Starting binder: SSFIEQFIDKLLEKLSDEEMDLLLEGRKELKGKEREKLFERVEEAMVEAAAEVLEDRGKDPGNLRAEIVAMDNGAVFLLVFDEDGNLIVQIYLP
Target, a DUF2059 domain-containing protein from Chryseobacterium: MKSLISFIFLLLASFSFGQELQLPPISLARNEAKIALIDQLIITSNYEQSVKNYVSEYLWLNSEKLKLTDSQKEQIKEKFDYKTFAEYCIYSSFSRVDNDKISKLIDFYKSIDRGFDKEKSMFLTSYYYCNLLNDNILIYIKYIKKKNK

Structure prediction before any mutation:
């Protein structure tokens, strides 16, 4: 009884801790060394293209169901603000990661040849931010379709 | 359809195209009182939208609270909390 209750409480605490709301801070404290490492990680992992490919793939997979025209898909891609999305997504995600671990990730992506699938660095984006991105794309889809009526 | 999808549909019904253009495209250029006014209007619409989705699902919405949290780079979060303080809507606008 006591061991099972303790185990359940630890699971709930771990689950709550891992599902804590991950709003980025209102203003990011700038740590020059950390920012430089994250910038290197972004470049070596081709993160920008990976995020843009994710958006394109979301639109492609949903185009028939949502009846998107090619023009509407291009409008949504143009409206997507990668820089604003990434500034809190990847910098927030790695702000608490030790610099040596970020450096190891940089070394990993440097070791991978140019032929590495660009979409694979989307794994640097947590499931939380992927869901936020999905919903952001969805609101643009619904708004663009509403306006065209 | 999901709660968030239904919420977006309701929100779009409650805001004008002009208000949605400001929220999605023009908010970063708004200053002071103009931005506060937009956010207050959108927060009102968010409460109404979330209440309607809950009612459509056979639930008593109670006293909902909406909040728009602005980041220093112009991104915003649209948040709705239920009466017990649970987060029931979270939309990120970069």
């Amino acid at each position: 009884m006591k061991s099972l209750i303790s185990f359940i409480f630890l699971l709930l605490a771990s689950f709550s801790f891992g599902q804590e709301l991950q709003l980025p801070p209102i203003s990011l404290a700038r740590n020059e060394a950390k920012i430089a490492l994250i910038d290197q990680l972004i470049i070596t992992s081709n993160y920008e293209q990976s995020v843009k490919n994710y958006v394109s793939e979301y639109l492609w997979l949903n185009s028939e169901k949502l009846k998107l025209t090619d023009s509407q898909k291009e409008q949504i891609k143009e409206k997507f603000d990668y820089k604003t999305f990434a500034e809190y997504c990847i910098y927030s995600s790695f702000s608490r990661v030790d610099n040596d671990k970020i450096s190891k990730l940089i070394d990993f992506y440097k070791s991978i040849d140019r032929g590495f699938d660009k979409e694979k660095s989307m794994f640097l984006t947590s499931y939380y931010y992927c869901n936020l991105l999905n919903d952001n794309i969805l609101i643009y889809i619904k708004y663009i379709k509403k306006k065209n009526k | 359809s999901s709660f968030i999808e239904q919420f977006i549909d309701k929100l779009l019904e409650k805001l004008s195209d002009e208000e949605m253009d400001l929220l999605l495209e023009g908010r970063k250029e708004l200053k002071g009182k103009e931005r506060e006014k937009l956010f207050e209007r959108v927060e009102e619409a968010m409460v109404e939208a979330a209440a309607e989705v809950l009612e459509d699902r056979g639930k008593d919405p109670g006293n909902l609270r909406a909040e728009i949290v602005a980041m220093d780079n112009g991104a915003v979060f649209l948040l709705v909390f239920d009466e017990d303080g649970n987060l029931i809507v979270q939309i990120y606008l970069p």

The binder is a small protein of 94 residues, with two helices and a set of strands facing the target. The site has three parts. The first is a basic, tyrosine-bearing helical stretch, with the target's Tyr140, Lys142, Tyr143, Lys146 and Lys147. Beside it lie the target's Leu132, Asp135, Leu138 and Ile139, mostly apolar. The third part runs from the target's Lys79 to Tyr88 and mixes aromatic, polar and charged groups.

In the starting model, binder helix 1 placed Ile4, Glu5, Ile8, Asp9 and Leu12 along the target's Asp135 to Lys146. Binder helix 2 placed Asp17, Met20, Asp21, Leu24, Glu25 and Lys28 near the target's tyrosines, lysines and Asp81. The binder's strands and loops, chiefly Met71 to Phe77 and Leu87 to Pro94, covered the target's Thr84 to Tyr88 and Leu132, and reached its N-terminal segment.

All structures and binding effects here were computed with a model, not measured. "The parent" means the best design so far, beginning with the starting binder; a mutation was carried forward only when its trial produced a new parent.

## Trial 1: Asp21Gln

Asp21Gln was predicted to be neutral for binding, and the parent stayed as it was. On binder helix 2, Asp21 had hydrogen-bonded to the target's Tyr143 and formed a salt bridge with its Lys147. Gln21, which has no charge, kept only slight contact with Tyr143. The binder's neighboring Glu25 picked up a hydrogen bond to that same tyrosine, which may have offset the loss.

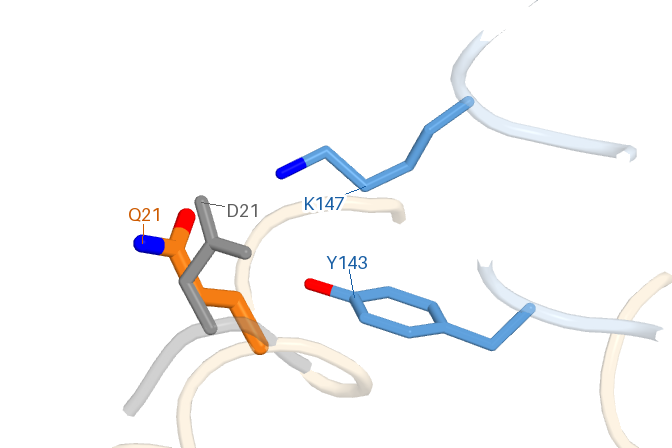
Asp21Gln on the binder, with the old side chain in gray, the new one in orange and the target's Tyr143 and Lys147 in blue. Dashes in these pictures mark polar contacts in a single prediction; the text counts only contacts that most of the models share.

## Trial 2: Asp17Glu, Met20Lys, Phe77Glu, Tyr92Thr

Relative to the parent, the combination of Asp17Glu, Met20Lys, Phe77Glu and Tyr92Thr was predicted to bind worse, and it was dropped. On binder strand 2, Phe77 had lain against the target's Leu23, Pro24 and Leu132; Glu77 turned to Tyr88 instead. On strand 3, Thr92 lost Tyr92's contacts with the target's Phe85 and Leu132. Glu17 lost Asp17's links to Tyr143 and Lys146, while Lys20 still touched Tyr143. Losing apolar surface at 77 and 92 probably hurt, though the four mutations cannot be separated.

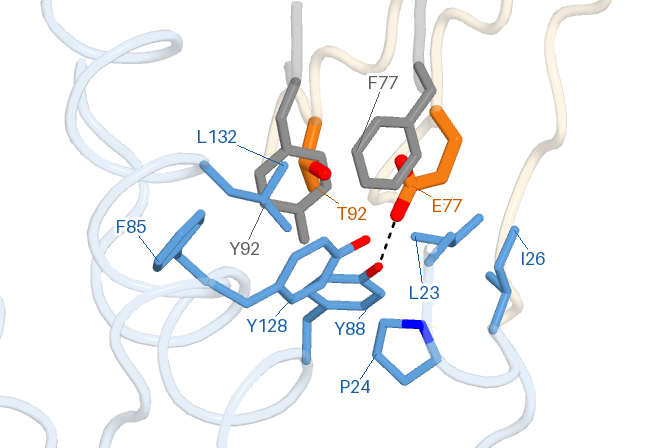
Tyr92Thr and Phe77Glu on the binder, with the target's Leu23, Pro24, Ile26, Phe85, Tyr88, Tyr128 and Leu132.

## Trial 3: Leu15Asp, Glu25Trp, Asp72Tyr, Phe77Val

Binding to the target was assessed for the variant carrying Leu15Asp, Glu25Trp, Asp72Tyr and Phe77Val; it was predicted to bind less strongly than the parent, which was kept. On binder helix 2, Trp25 spread over the target's Lys79, Tyr140, Tyr143 and Ile144 but gave up Glu25's salt bridge with Lys79. In the loop, Tyr72 lost Asp72's hydrogen bond to the target's Tyr88, and Val77 lost all steady contact. Residue 15 stayed marginal. The wider contact at 25 evidently did not make up for the other losses, but no single mutation can be blamed.

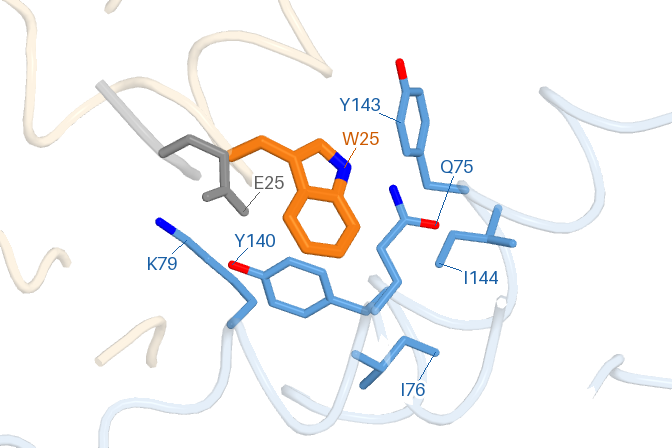
Glu25Trp on the binder, with the target's Gln75, Ile76, Lys79, Tyr140, Tyr143 and Ile144.

## Trial 4: Tyr92Leu

Tyr92Leu was predicted to strengthen binding to the target, and it was carried forward in a new parent. On binder strand 3, Tyr92 had hydrogen-bonded to the backbone of the target's Thr84 and rested on Phe85 and Leu132. Leu92 gave up that hydrogen bond, kept both apolar contacts and added Tyr88. Its backbone hydrogen bond to the target's Asn136 remained. A fully apolar side chain plausibly suits this greasy, aromatic pocket better. The predicted pose also moved, so some of the gain may have arisen elsewhere.

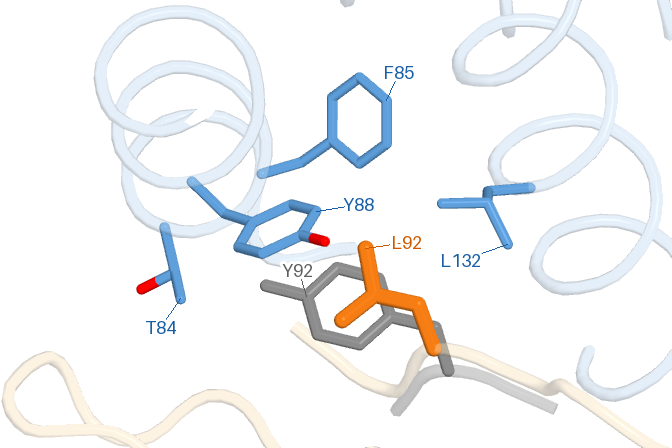
Tyr92Leu on the binder, with the target's Thr84, Phe85, Tyr88 and Leu132.

## Trial 5: Phe77Ile

With Phe77Ile engineered into the binder, the target was predicted to find it a looser partner, so Phe77 stayed. In the parent, Phe77 on binder strand 2 lay against the target's Tyr88 and Leu132. Ile77 met Pro24 instead, and the binder's Leu92 lost its contact with the target's Phe85. Losing the contact with Tyr88 is a likely reason. As the only mutation made, this is a clean result for isoleucine at 77.

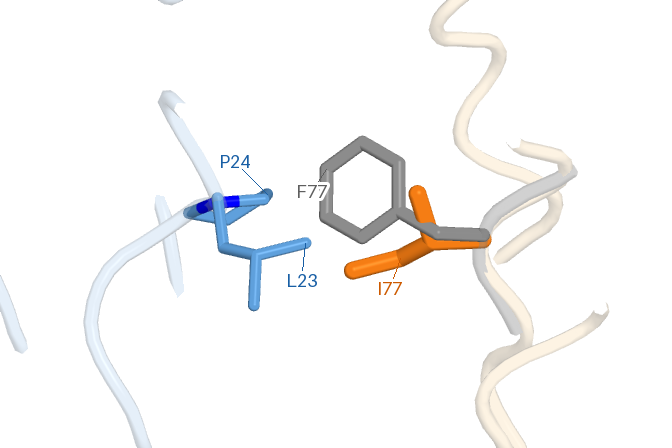
Phe77Ile, with the old binder laid onto the new pose and the target's Leu23 and Pro24 shown.

## Trial 6: Ile4His, Glu5Gln, Met20Phe, Leu24Tyr

Ile4His, Glu5Gln, Met20Phe and Leu24Tyr together were predicted to be strongly unfavorable for binding, and none was kept. On binder helix 1, His4 still touched the target's Asp135, but Gln5 lost Glu5's salt bridge with Lys142. On helix 2, Phe20 exchanged Lys146 for Ile139, and Tyr24 kept its tyrosine neighbors without the backbone hydrogen bond to Tyr140. The loss of negative charge at 5, facing a lysine, probably contributed.

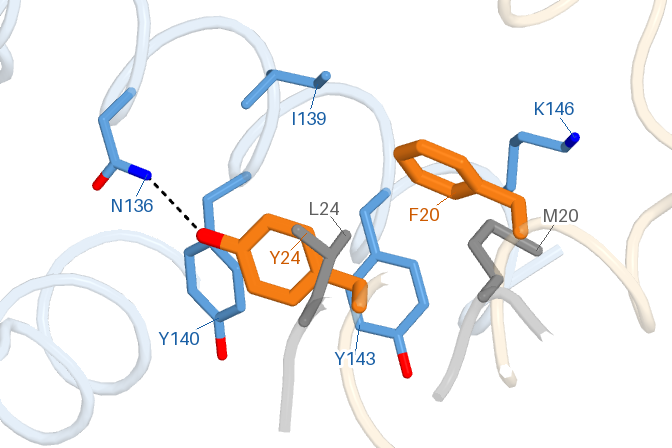
Leu24Tyr and Met20Phe on the binder, with the target's Asn136, Ile139, Tyr140, Tyr143 and Lys146.

## Trial 7: Glu5Asp, Glu13Ala, Lys28Arg, Leu87Ile

Relative to the parent, the combination of Glu5Asp, Glu13Ala, Lys28Arg and Leu87Ile was predicted to bind about the same, and the parent was retained. Asp5 on binder helix 1 preserved the salt bridge with the target's Lys142. Residue 13 was marginal before and after. On helix 2, Arg28 kept only slight contact with the target's Asp81 and Thr84, where Lys28 had made a salt bridge and a hydrogen bond. Ile87 gained contact with the target's Leu10. Keeping the acid at 5 may have helped hold binding level.

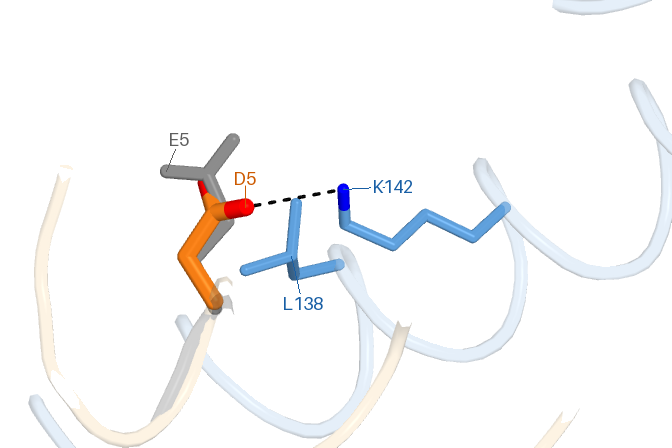
Glu5Asp, with the old binder laid onto the new pose and the target's Leu138 and Lys142 shown.

## Trial 8: Pro94Ala

Binding to the target was assessed for the Pro94Ala variant; it was predicted to bind about as strongly as the parent, which did not change. At the binder's C-terminus, Pro94 had touched the target's Phe80, Thr84, Phe85 and Asn136. The smaller Ala94 kept Thr84 and Phe85 and made a backbone hydrogen bond to Asn136. That bond may have balanced the lost surface, including Leu92's contacts with the target's Phe85 and Tyr88.

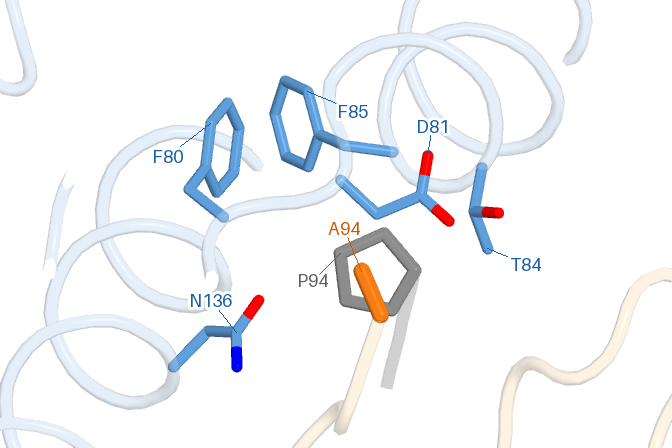
Pro94Ala on the binder, with the target's Phe80, Asp81, Thr84, Phe85 and Asn136.

## Trial 9: Ile4Arg, Asp9Glu, Lys28Tyr, Leu87Val

Ile4Arg, Asp9Glu, Lys28Tyr and Leu87Val together were predicted to weaken binding to the target, and the parent was kept. On binder helix 1, Arg4 formed a salt bridge with the target's Asp135, and Glu9 kept the one with Lys142. However, the binder's Glu5 lost its own salt bridge with Lys142, and Tyr28 lost Lys28's with Asp81. Residue 87 had no steady contact either way. One salt bridge gained against two lost is a plausible reason.

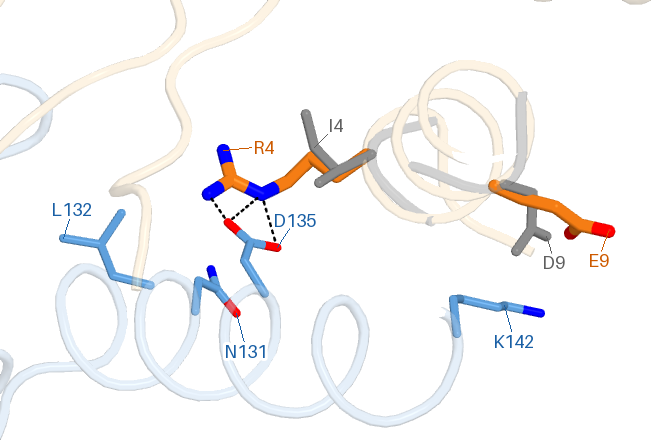
Ile4Arg and Asp9Glu, with the old binder laid onto the new pose and the target's Asn131, Leu132, Asp135 and Lys142 shown.

## Trial 10: Glu5Arg, Asp21Asn, Ile88Leu, Leu93Thr

With Glu5Arg, Asp21Asn, Ile88Leu and Leu93Thr engineered in, the target was predicted to find the binder a much looser partner; all four were dropped. Arg5 on binder helix 1 sat close to the target's Lys65 and Lys142, where Glu5 had made a salt bridge. Asn21 kept the hydrogen bond to Tyr143 but lost the salt bridge with Lys147. On strand 3, Thr93 lost Leu93's contact with the target's Ile139, while residue 88 had no steady contact. Repulsion between like charges at 5 is a likely contributor.

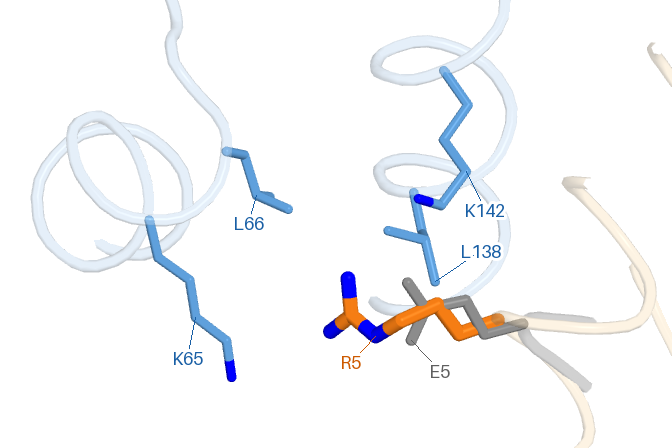
Glu5Arg on the binder, with the target's Lys65, Leu66, Leu138 and Lys142.

## Trial 11: Ile8Tyr, Glu25Gln, Leu79Ile, Leu92Phe

Ile8Tyr, Glu25Gln, Leu79Ile and Leu92Phe together were predicted to be unfavorable for binding, so the parent stood. Tyr8 on binder helix 1 kept Ile8's apolar contacts and added a hydrogen bond to the backbone of the target's Asp135. Phe92 kept every contact of Leu92, and residue 79 had none to lose. Gln25, being uncharged, lost the salt bridge with the target's Lys79 and also let go of Tyr143. That is the clearest loss, though the contacts do not prove it decisive.

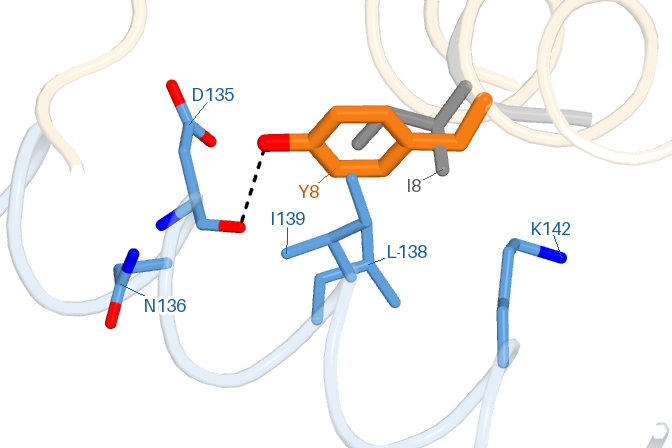
Ile8Tyr on the binder, with the target's Asp135, Asn136, Leu138, Ile139 and Lys142.

## Trial 12: Glu5Tyr, Met20Ile, Phe77Tyr, Leu92Tyr

Relative to the parent, the combination of Glu5Tyr, Met20Ile, Phe77Tyr and Leu92Tyr was predicted to bind much worse, and it was rejected. Tyr5 replaced Glu5's salt bridge with a hydrogen bond to the target's Lys142. Ile20 kept Met20's contacts. Tyr77 moved from the target's Tyr88 to Leu23 and Pro24, keeping Leu132. Tyr92 regained the hydrogen bond to the backbone of Thr84 but lost contact with Tyr88. Losing the charge pair at 5 may have mattered, but the contacts do not fully explain so large a drop.

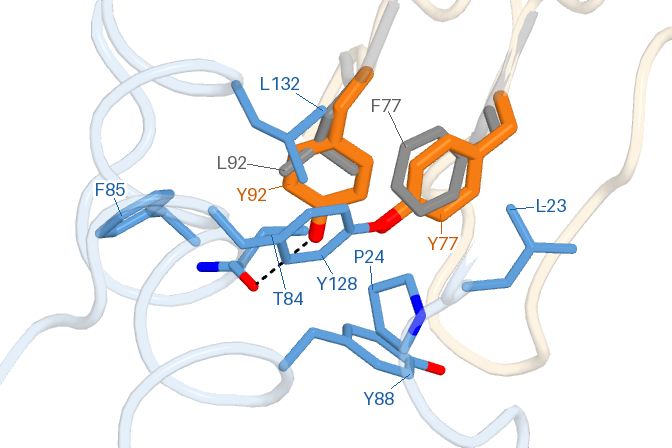
Leu92Tyr and Phe77Tyr on the binder, with the target's Leu23, Pro24, Thr84, Phe85, Tyr88, Tyr128 and Leu132.

## Trial 13: Leu24Phe, Phe77Pro, Gln90Glu, Pro94Ala

Binding to the target was assessed for the variant carrying Leu24Phe, Phe77Pro, Gln90Glu and Pro94Ala; it was predicted to bind more strongly than the parent. All four were carried forward. Phe24 on binder helix 2 added the target's Ile139 to Tyr140 and Tyr143, giving up a backbone hydrogen bond to Tyr140. Pro77 kept Tyr88 but lost Leu132. On strand 3, Glu90 hydrogen-bonded to both Tyr88 and Tyr128. Ala94 made backbone hydrogen bonds to Asp81, Asn136 and Tyr140. The added hydrogen bonds may account for part of the gain, which belongs to the set rather than to any one mutation.

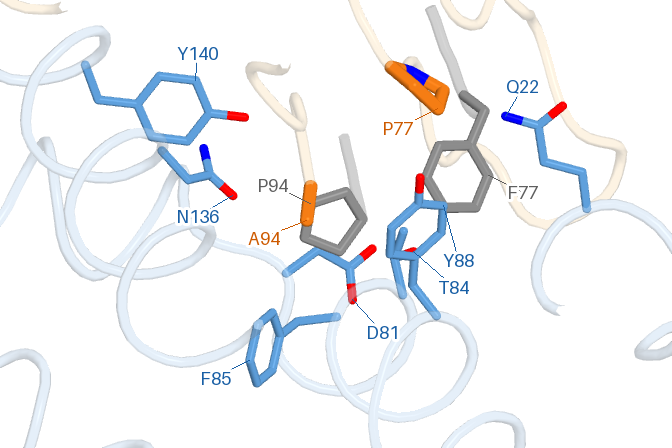
Pro94Ala and Phe77Pro on the binder, with the target's Gln22, Asp81, Thr84, Phe85, Tyr88, Asn136 and Tyr140.

## Trial 14: Arg27Lys

Arg27Lys was predicted to weaken binding to the target, and Arg27 was kept. On binder helix 2, Arg27 had only brushed the target's Tyr140, whereas Lys27 hydrogen-bonded to it. The local change therefore does not explain the result. Elsewhere, the pose moved and the binder's Ala94 lost its backbone hydrogen bonds to the target's Asp81, Asn136 and Tyr140, which may be the reason.

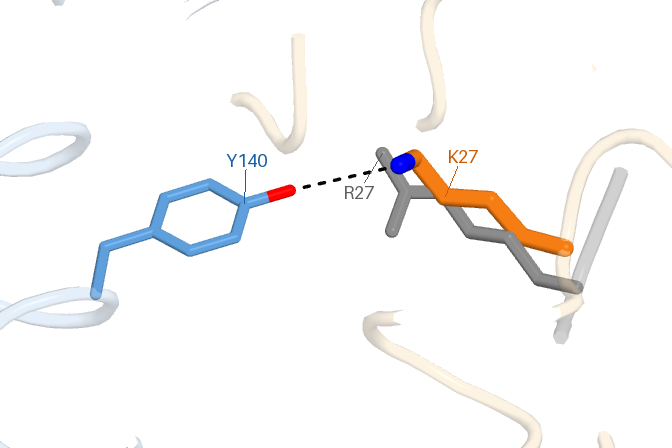
Arg27Lys on the binder, with the target's Tyr140.

## Trial 15: Ile4Val, Ala75Gly, Asp82Asn, Ala94Pro

With Ile4Val, Ala75Gly, Asp82Asn and Ala94Pro engineered in, the target was predicted to find the binder a looser partner, and the parent remained. Val4 still touched the target's Asp135, and residue 82 made no steady contact before or after. On binder strand 2, Gly75 lost Ala75's contact with the target's Tyr88. Pro94 kept only slight contact with Asp81, losing Ala94's backbone hydrogen bonds and its contacts with Thr84 and Phe85. Those losses at 94 probably contributed.

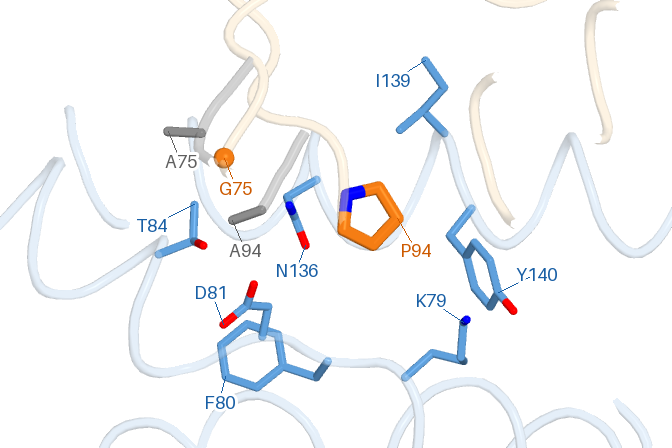
Ala94Pro and Ala75Gly on the binder, with the target's Lys79, Phe80, Asp81, Thr84, Asn136, Ile139 and Tyr140.

## Trial 16: Ile8Ala

Ile8Ala was predicted to be unfavorable for binding, and Ile8 was kept. On binder helix 1, Ile8 had covered the target's Leu138, Ile139 and Lys142; the smaller Ala8 lost Leu138. The binder's Ala94 also lost its backbone hydrogen bonds to Asp81 and Tyr140. Less apolar surface at 8 is a plausible cause.

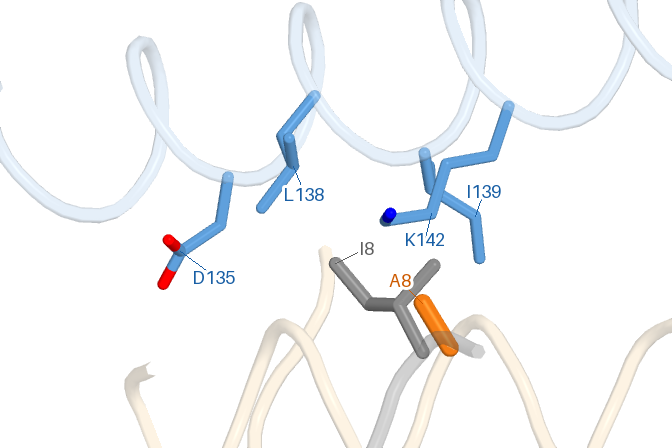
Ile8Ala on the binder, with the target's Asp135, Leu138, Ile139 and Lys142.

## The best design

The best design was the parent set in trial 13. It differs from the start by Leu24Phe, Phe77Pro, Gln90Glu, Tyr92Leu and Pro94Ala, and is predicted to bind better than the starting binder.

Final binder: SSFIEQFIDKLLEKLSDEEMDLLFEGRKELKGKEREKLFERVEEAMVEAAAEVLEDRGKDPGNLRAEIVAMDNGAVPLLVFDEDGNLIVEILLA

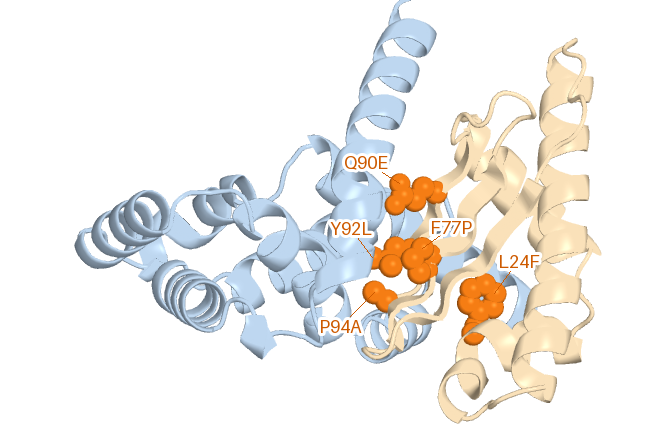
The whole final complex, with the target in pale blue, the binder in pale orange and the side chains that differ from the start as orange spheres.

## What this target wants from a binder

The predictions favor acids facing the target's lysines. Binder position 5 should stay acidic to pair with Lys142: Asp was tolerated, while Gln, Arg and Tyr each appeared in sets that fell far behind. Asp9 faces the same lysine, and Glu25 pairs with Lys79 and Lys147; replacing Glu25 with Trp or Gln coincided with weaker predicted binding. Position 21 is more forgiving, since Gln alone changed little. Lys28 supplies the opposite charge for the target's Asp81.

Between these charges, the predictions favor well-fitted apolar side chains. Ile8 should keep its bulk, as Ala alone was worse. Leu92 is the best-supported choice against Phe85, Tyr88 and Leu132, because Tyr92Leu was tested alone; Thr, Phe and a return to Tyr appeared only in weaker sets. Phe24 suits the Ile139, Tyr140 and Tyr143 surface, though it was tested only in a group.

Near the target's Tyr88, Pro77 and Glu90 belong to the best set, but neither was isolated. Ile at 77 is best avoided. Ala94 was neutral alone in an earlier parent, yet in the final design its backbone hydrogen bonds appear worth protecting: all three later trials disrupted them, and all three were predicted to bind worse.